# Fitting a nanobody to a ParB/Sulfiredoxin domain

How can a binder cover hydrophobic side chains while satisfying the charged groups beside them? This site, on a ParB/Sulfiredoxin domain-containing protein from Gammaproteobacteria, mixes leucines, isoleucines and a phenylalanine with glutamates and an arginine, which are costly to pull out of water. All structures and binding changes here come from computation, not measurement.

Target: MYRLELINTDVIQVTEEHIQERVNWLEDKIKKEELWRVPLLLECNTFAIMDGHHRYEVAKRLGLKRVPAILLSYNSKNVQVTSWRNEFIINKDIVLEYISQKKMFPHKTTKHLITPYPKEIEIPLSFLY

Starting nanobody: DVQLVESGGGLVQAGGSLRLSCAASGFTLSDYSMYWGRQAPGKGREWVSGILKNGLIIAYASSVKGRFTISRDNAKNTLYLQMNNLKPEDTALYYCAKLISSGTANFYWGQGTQVTVSS

The two are predicted to dock like this:
Amino acid sequence: MYRLELINTDVIQVTEEHIQERVNWLEDKIKKEELWRVPLLLECNTFAIMDGHHRYEVAKRLGLKRVPAILLSYNSKNVQVTSWRNEFIINKDIVLEYISQKKMFPHKTTKHLITPYPKEIEIPLSFLY
Amino acid sequence: DVQLVESGGGLVQAGGSLRLSCAASGFTLSDYSMYWGRQAPGKGREWVSGILKNGLIIAYASSVKGRFTISRDNAKNTLYLQMNNLKPEDTALYYCAKLISSGTANFYWGQGTQVTVSS
């Protein structure tokens, strides 16, 4: 159902701030395992991140040229978005507006529900350099 | 006993085609992610292509994209690499590899099959 692609790290648009401690932990895990297990979920036209901001930061830290990703459309019934936070109203239109304006949300703001959720992958890290 | 036995290599002229096979025994091939790698003379081993246990093709090296196709036949427990429009720089010892477990990037490697592309 989902198509996995290797996407150039340089074309990916960050949409939400990350948590430094989570990035540190994730970097250590990925370096130890030397496997990429969870694809990023990206908007298909802009490559804006729907899910995977911490993994993307790890990819930058490791100097990876490509990341495994699944390209999705907000127009798809597979994609729903809501808010982690009471103070923010989040829907598809608001997220798309932020993407177009190159604006970022605070960390843990947008909650993307992807149905079905993609299965884990096993890509050797060396494929991604 | 896990075994990976590659075959189908040989000498071929540039522009030609070869189909490599990797016969797997001691495990069910479709339960694991499988890969092709190669090692050219005087160079380190590099990844060529991979296929996930669910059949999803995960990567091709940029140098072979559009020319090589990974596939498998679960009934024959065999992995394949179809190589088209071969170039002299494709000359290498080709290995198939099985991920030992989902824990870390550790692999069983076959003995390899030699591919030599003449100009």

Numbering runs sequentially along each chain rather than by an antibody scheme. Every mutation is in the binder, and each mutant is built from and compared with the working design, the best so far.

## 1. I57V

I57, in CDR2, has no consistent contact with the target. Should I57V be avoided?

Result: Not necessarily; it is predicted to be neutral. V57 meets target L4 and binder L56 reaches target M1, apparently to little benefit. The working design keeps I57.

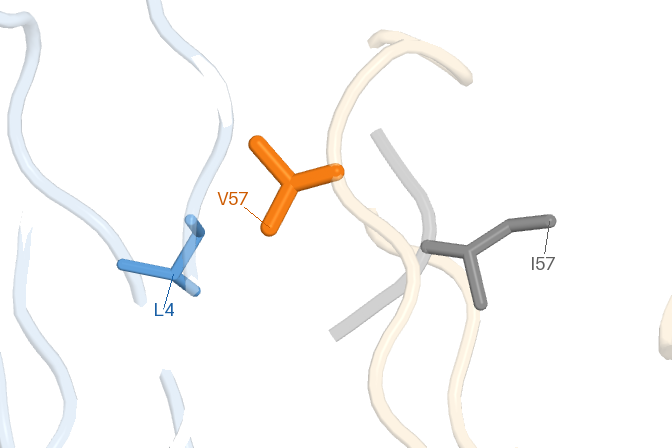
I57V beside target L4, with the old side chain gray, the new one orange and target residues blue. Dashes in these pictures mark polar contacts in a single prediction; the discussion ignores those that don't recur across predictions.

## 2. S33G

Consider S33G, at a CDR1 serine that hydrogen-bonds to target E122. Does it raise, lower or preserve binding?

Result: It lowers predicted binding, so S33 stays. The mutant cannot be placed reliably on the target, but losing the hydroxyl presumably deprives the glutamate of a partner.

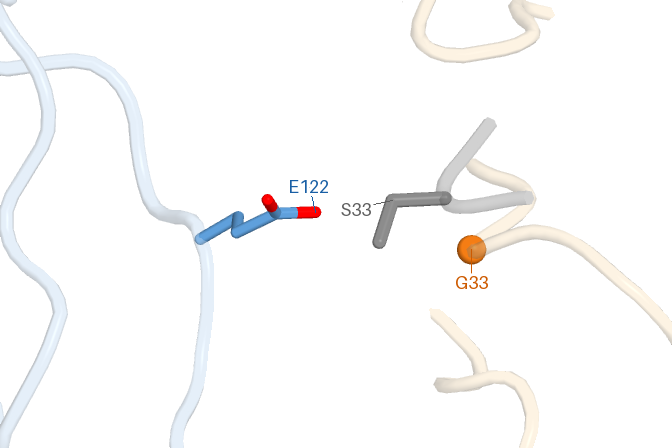
S33G beside target E122.

## 3. L99F

L99, in CDR3, rests against target L35 and E122. Would ordering L99F give you a better binder?

Result: No, a worse one is predicted, and L99 stays. The bound arrangement is uncertain; a rigid ring may not fit the space that leucine fills.

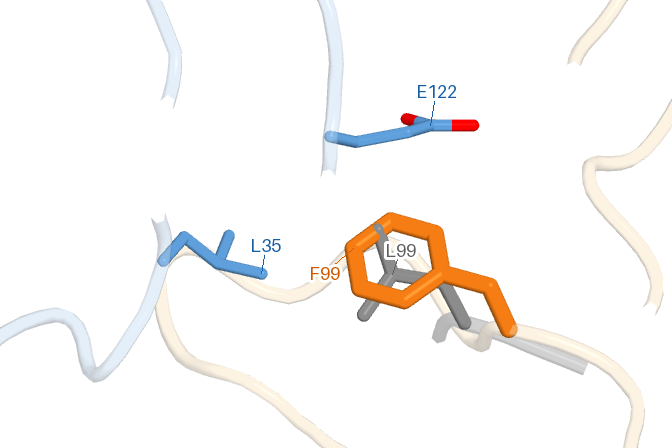
L99F with target L35 and E122.

## 4. A105N

A105, in CDR3, touches target E34 and L35 and forms a backbone-to-backbone hydrogen bond with target E33. How does A105N affect the thermodynamic favourability of binding?

Result: Computed favourability goes down, and A105 stays. No dependable complex emerges. Backbone pairing holds the chains close, perhaps too close for asparagine.

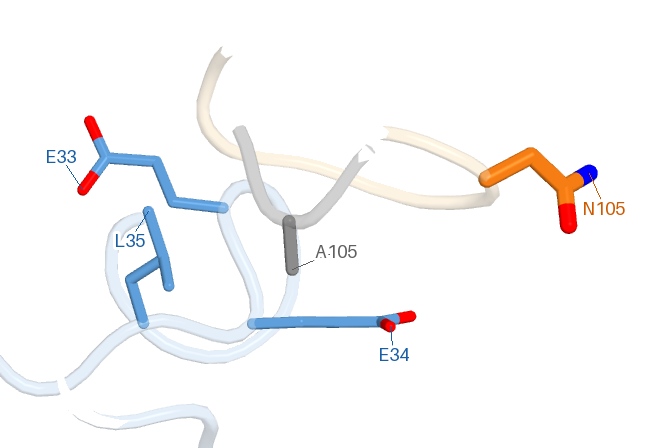
A105N overlaid on the working design's pose, with target E33, E34 and L35.

## 5. S102G

S102, in CDR3, hydrogen-bonds to target E122 and, through its backbone, to target R37. What happens to binding when the binder carries S102G?

Result: Predicted binding stays about level, and S102 remains. G102 has no lasting target contact, suggesting that the serine's bonds do little more than replace bonds to water.

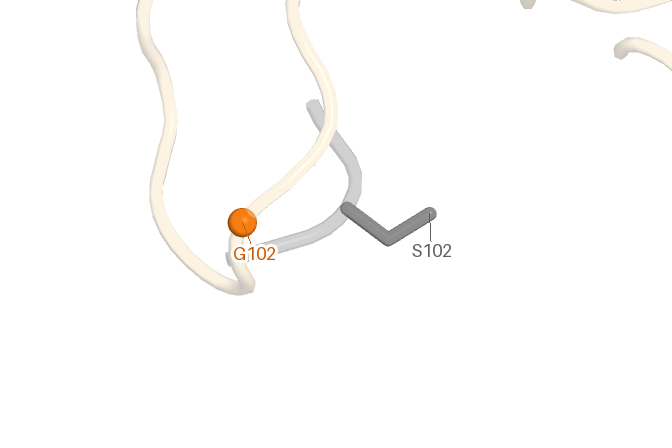
S102G, with the previous binder superimposed on the new pose.

## 6. S102N

Asparagine puts an amide in place of the serine that bonds to target R37 and E122. Should S102N be avoided?

Result: Not necessarily; the prediction is neutral, and S102 again remains. N102 also lacks a persistent contact, supporting the inference that this position contributes little.

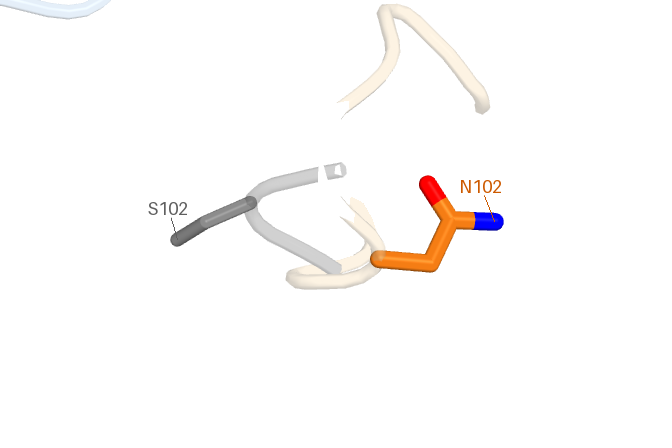
S102N, with the previous binder superimposed on the new pose.

## 7. S33N

Consider S33N, which exchanges the hydroxyl bonded to target E122 for an amide. Does it raise, lower or preserve binding?

Result: It lowers modelled binding and is not kept. The complex is too uncertain to inspect. Asparagine can donate hydrogen bonds, so serine's size and geometry probably matter as well as its polarity.

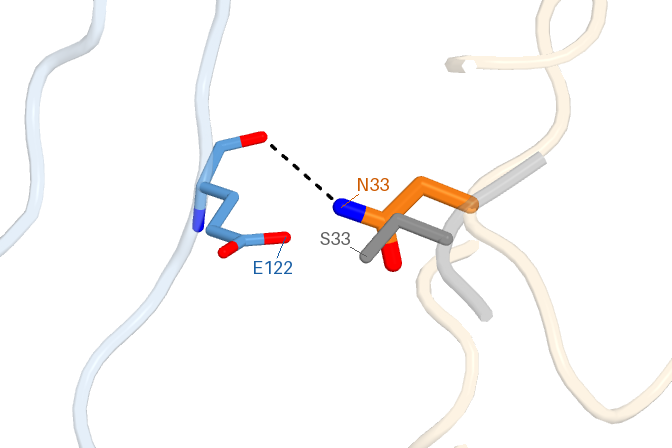
S33N beside target E122.

## 8. A105E

A105 lies along target E33, E34 and L35. Would ordering A105E improve on your current binder?

Result: No, a weaker binder is expected, so alanine stays. There is no trustworthy placement, but glutamate plausibly adds both crowding and repulsion beside the target's own glutamates.

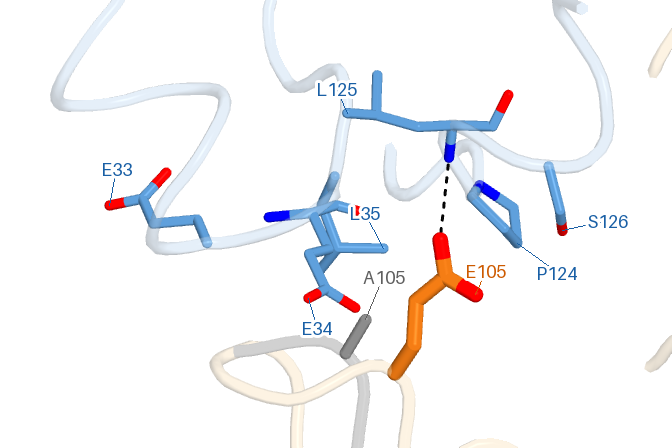
A105E with target E33 to L35 and P124 to S126.

## 9. A105L

Leucine enlarges the nonpolar side chain where A105 touches target E34 and L35. How does A105L affect the favourability of binding?

Result: It goes down sharply in the prediction, and the mutant, which finds no clear binding mode, is dropped. Amide, acidic and hydrophobic replacements all lose, pointing to size as the likely limit.

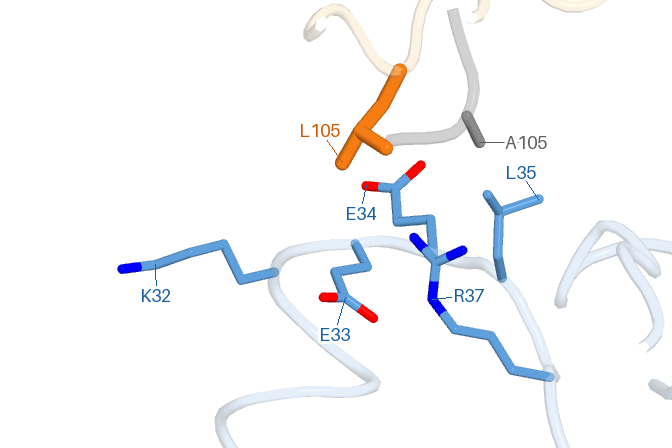
A105L overlaid on the working design's pose, with target K32 to L35 and R37.

## 10. G103L/T104Q

In CDR3, the G103 backbone hydrogen-bonds to target R37, and T104 leans on target E33. What happens to binding with G103L/T104Q?

Result: Binding is predicted to improve, and this becomes the working design. L103 and Q104 keep the same interactions, so contacts do not explain the gain. Replacing glycine may steady the loop, but neither mutation can be credited separately.

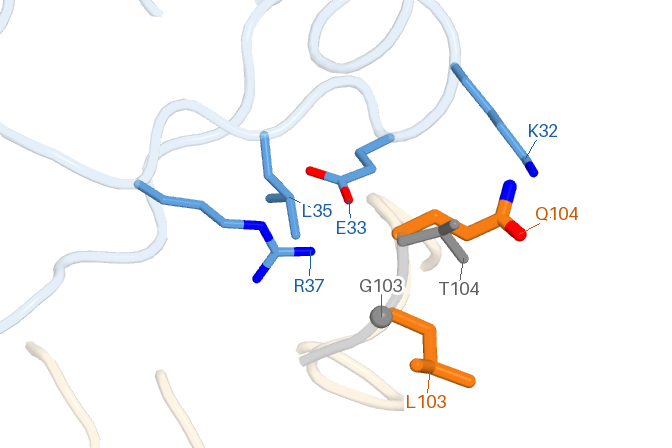
G103L/T104Q with target K32, E33, L35 and R37.

## 11. I57Q

In this working design, I57 only grazes target L4. Should I57Q be avoided?

Result: No, it boosts predicted binding and is carried forward. Q57 merely brushes target Y2, K119, E120 and I121, while binder I58 loses contact with target I123. These changes offer no clear explanation, though a flexible polar chain may suit a partly exposed edge.

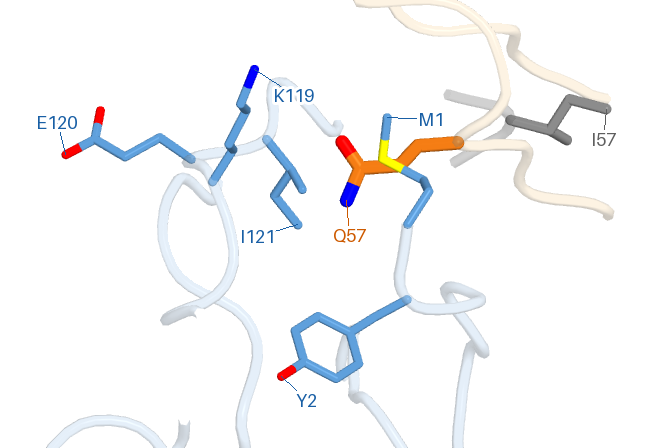
I57Q with target M1, Y2, K119, E120 and I121.

## 12. A59R/A105I

Consider A59R/A105I. A59, in CDR2, touches target L6 and F127, while A105 still lies along target E33 to L35. Does the pair raise, lower or preserve binding?

Result: It lowers predicted binding greatly, gives no reliable complex and is discarded. Isoleucine may crowd position 105, and arginine may suit its hydrophobic neighbours poorly, but their effects cannot be separated.

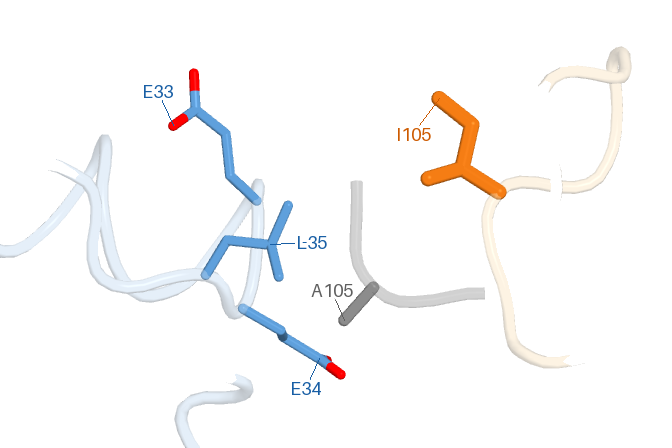
A105I from this pair overlaid on the working design's pose, with target E33, E34 and L35.

## 13. L99K

L99 contacts both hydrophobic L35 and acidic E122 on the target. Would ordering L99K give you a better binder?

Result: No, a far worse one is predicted, with no convincing bound arrangement, so L99 stays. A nearby glutamate does not guarantee a useful salt bridge. Together with L99F, this suggests a need for leucine's shape and nonpolar character.

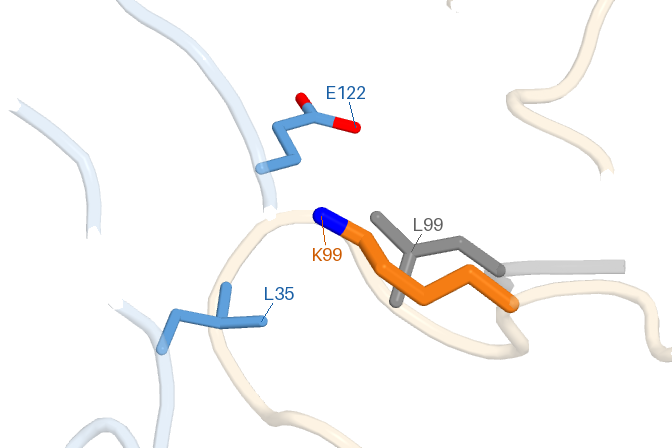
L99K with target L35 and E122.

## 14. Q57F

Q57 skims target Y2, K119, E120 and I121. How does Q57F affect the favourability of binding?

Result: Computed favourability goes down steeply, and Q57 stays. F57 settles against target L4, but binder A59 loses target L6. The bulky ring may displace neighbouring residues in a way that valine, isoleucine and glutamine do not.

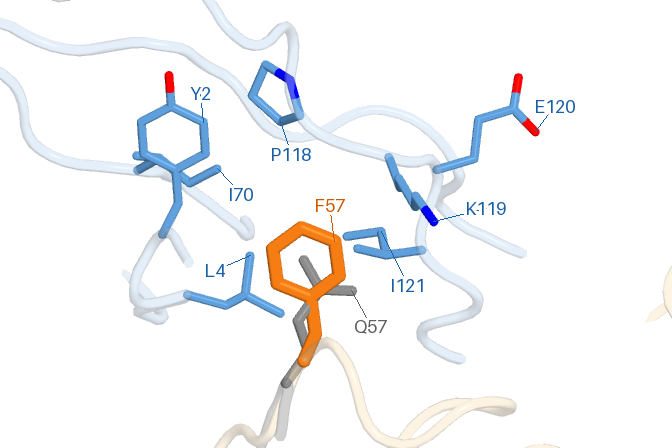
Q57F with target Y2, L4, I70 and P118 to I121.

## 15. L52T

L52, in CDR2, sits against target I121. What happens to binding with L52T?

Result: Predicted binding deteriorates severely, so L52 stays. T52 has no regular target contact, and binder A59 loses target L6 and F127, although binder L56 gains target K119. Leucine's longer hydrophobic reach probably helps seat CDR2.

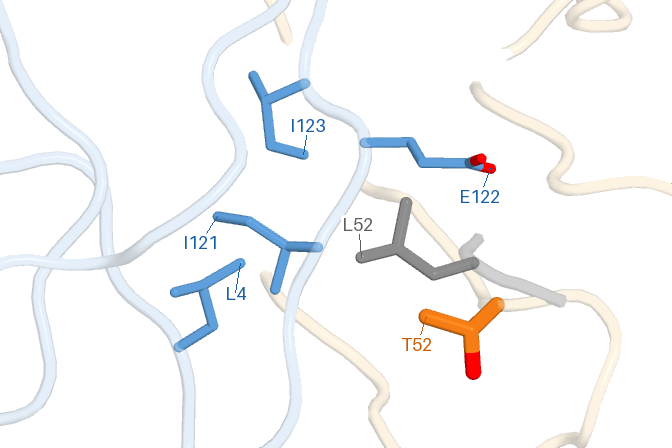
L52T with target L4, I121, E122 and I123.

## 16. A59V

A59 presents a methyl group to target L6 and F127. Should A59V be avoided?

Result: No, it boosts modelled binding and is kept. V59 retains those partners and adds target L4 and I123. Binder S33 also gains packing against target E122, and binder L52 against target I123. Valine seems to fill a hydrophobic patch that alanine only partly covers.

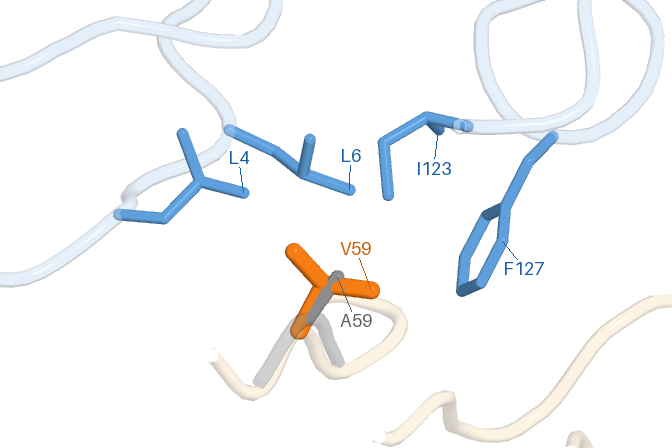
A59V with target L4, L6, I123 and F127.

## What this target wants from a binder

The best design overall carries I57Q/A59V/G103L/T104Q. It is predicted to bind far better than the starting nanobody, with a confidently modelled interface.

Final nanobody: DVQLVESGGGLVQAGGSLRLSCAASGFTLSDYSMYWGRQAPGKGREWVSGILKNGLQIVYASSVKGRFTISRDNAKNTLYLQMNNLKPEDTALYYCAKLISSLQANFYWGQGTQVTVSS

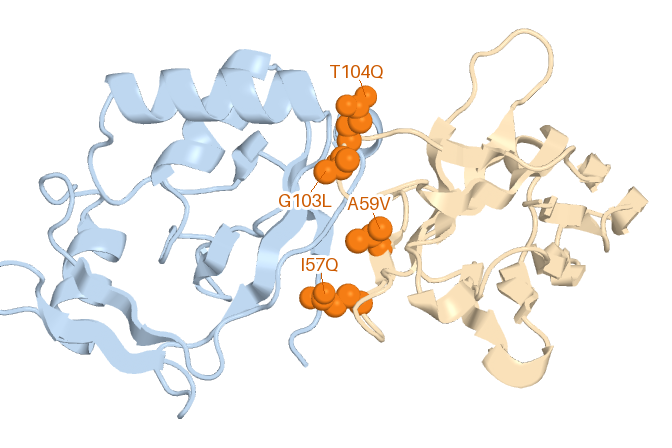
The final complex, with the target pale blue, the binder pale orange and side chains that differ from the start as orange spheres.

The predictions favour aliphatic side chains over the target's hydrophobic patch: valine at binder position 59, and leucine at 52 against target I121 and I123. Beside target E122, they favour a small hydrogen-bonding serine at 33 and leucine at 99. Position 105 does best with alanine, whose backbone pairs with target E33. Glutamine is preferred at 57, where it finally rests on target L4, and binder L103 and Q104 are favoured as a pair. Position 102 tolerates glycine or asparagine.

Binder Y35, W47 and F107 surround target P124, and binder K53 and K65 form salt bridges with target E122 and E5 respectively, though no mutant tests their importance.

The predictions argue against enlarging A105, replacing S33, shortening L52 to threonine, placing phenylalanine at 57 or 99, or putting lysine at 99. Extra bulk appears to help only where the target has room for it.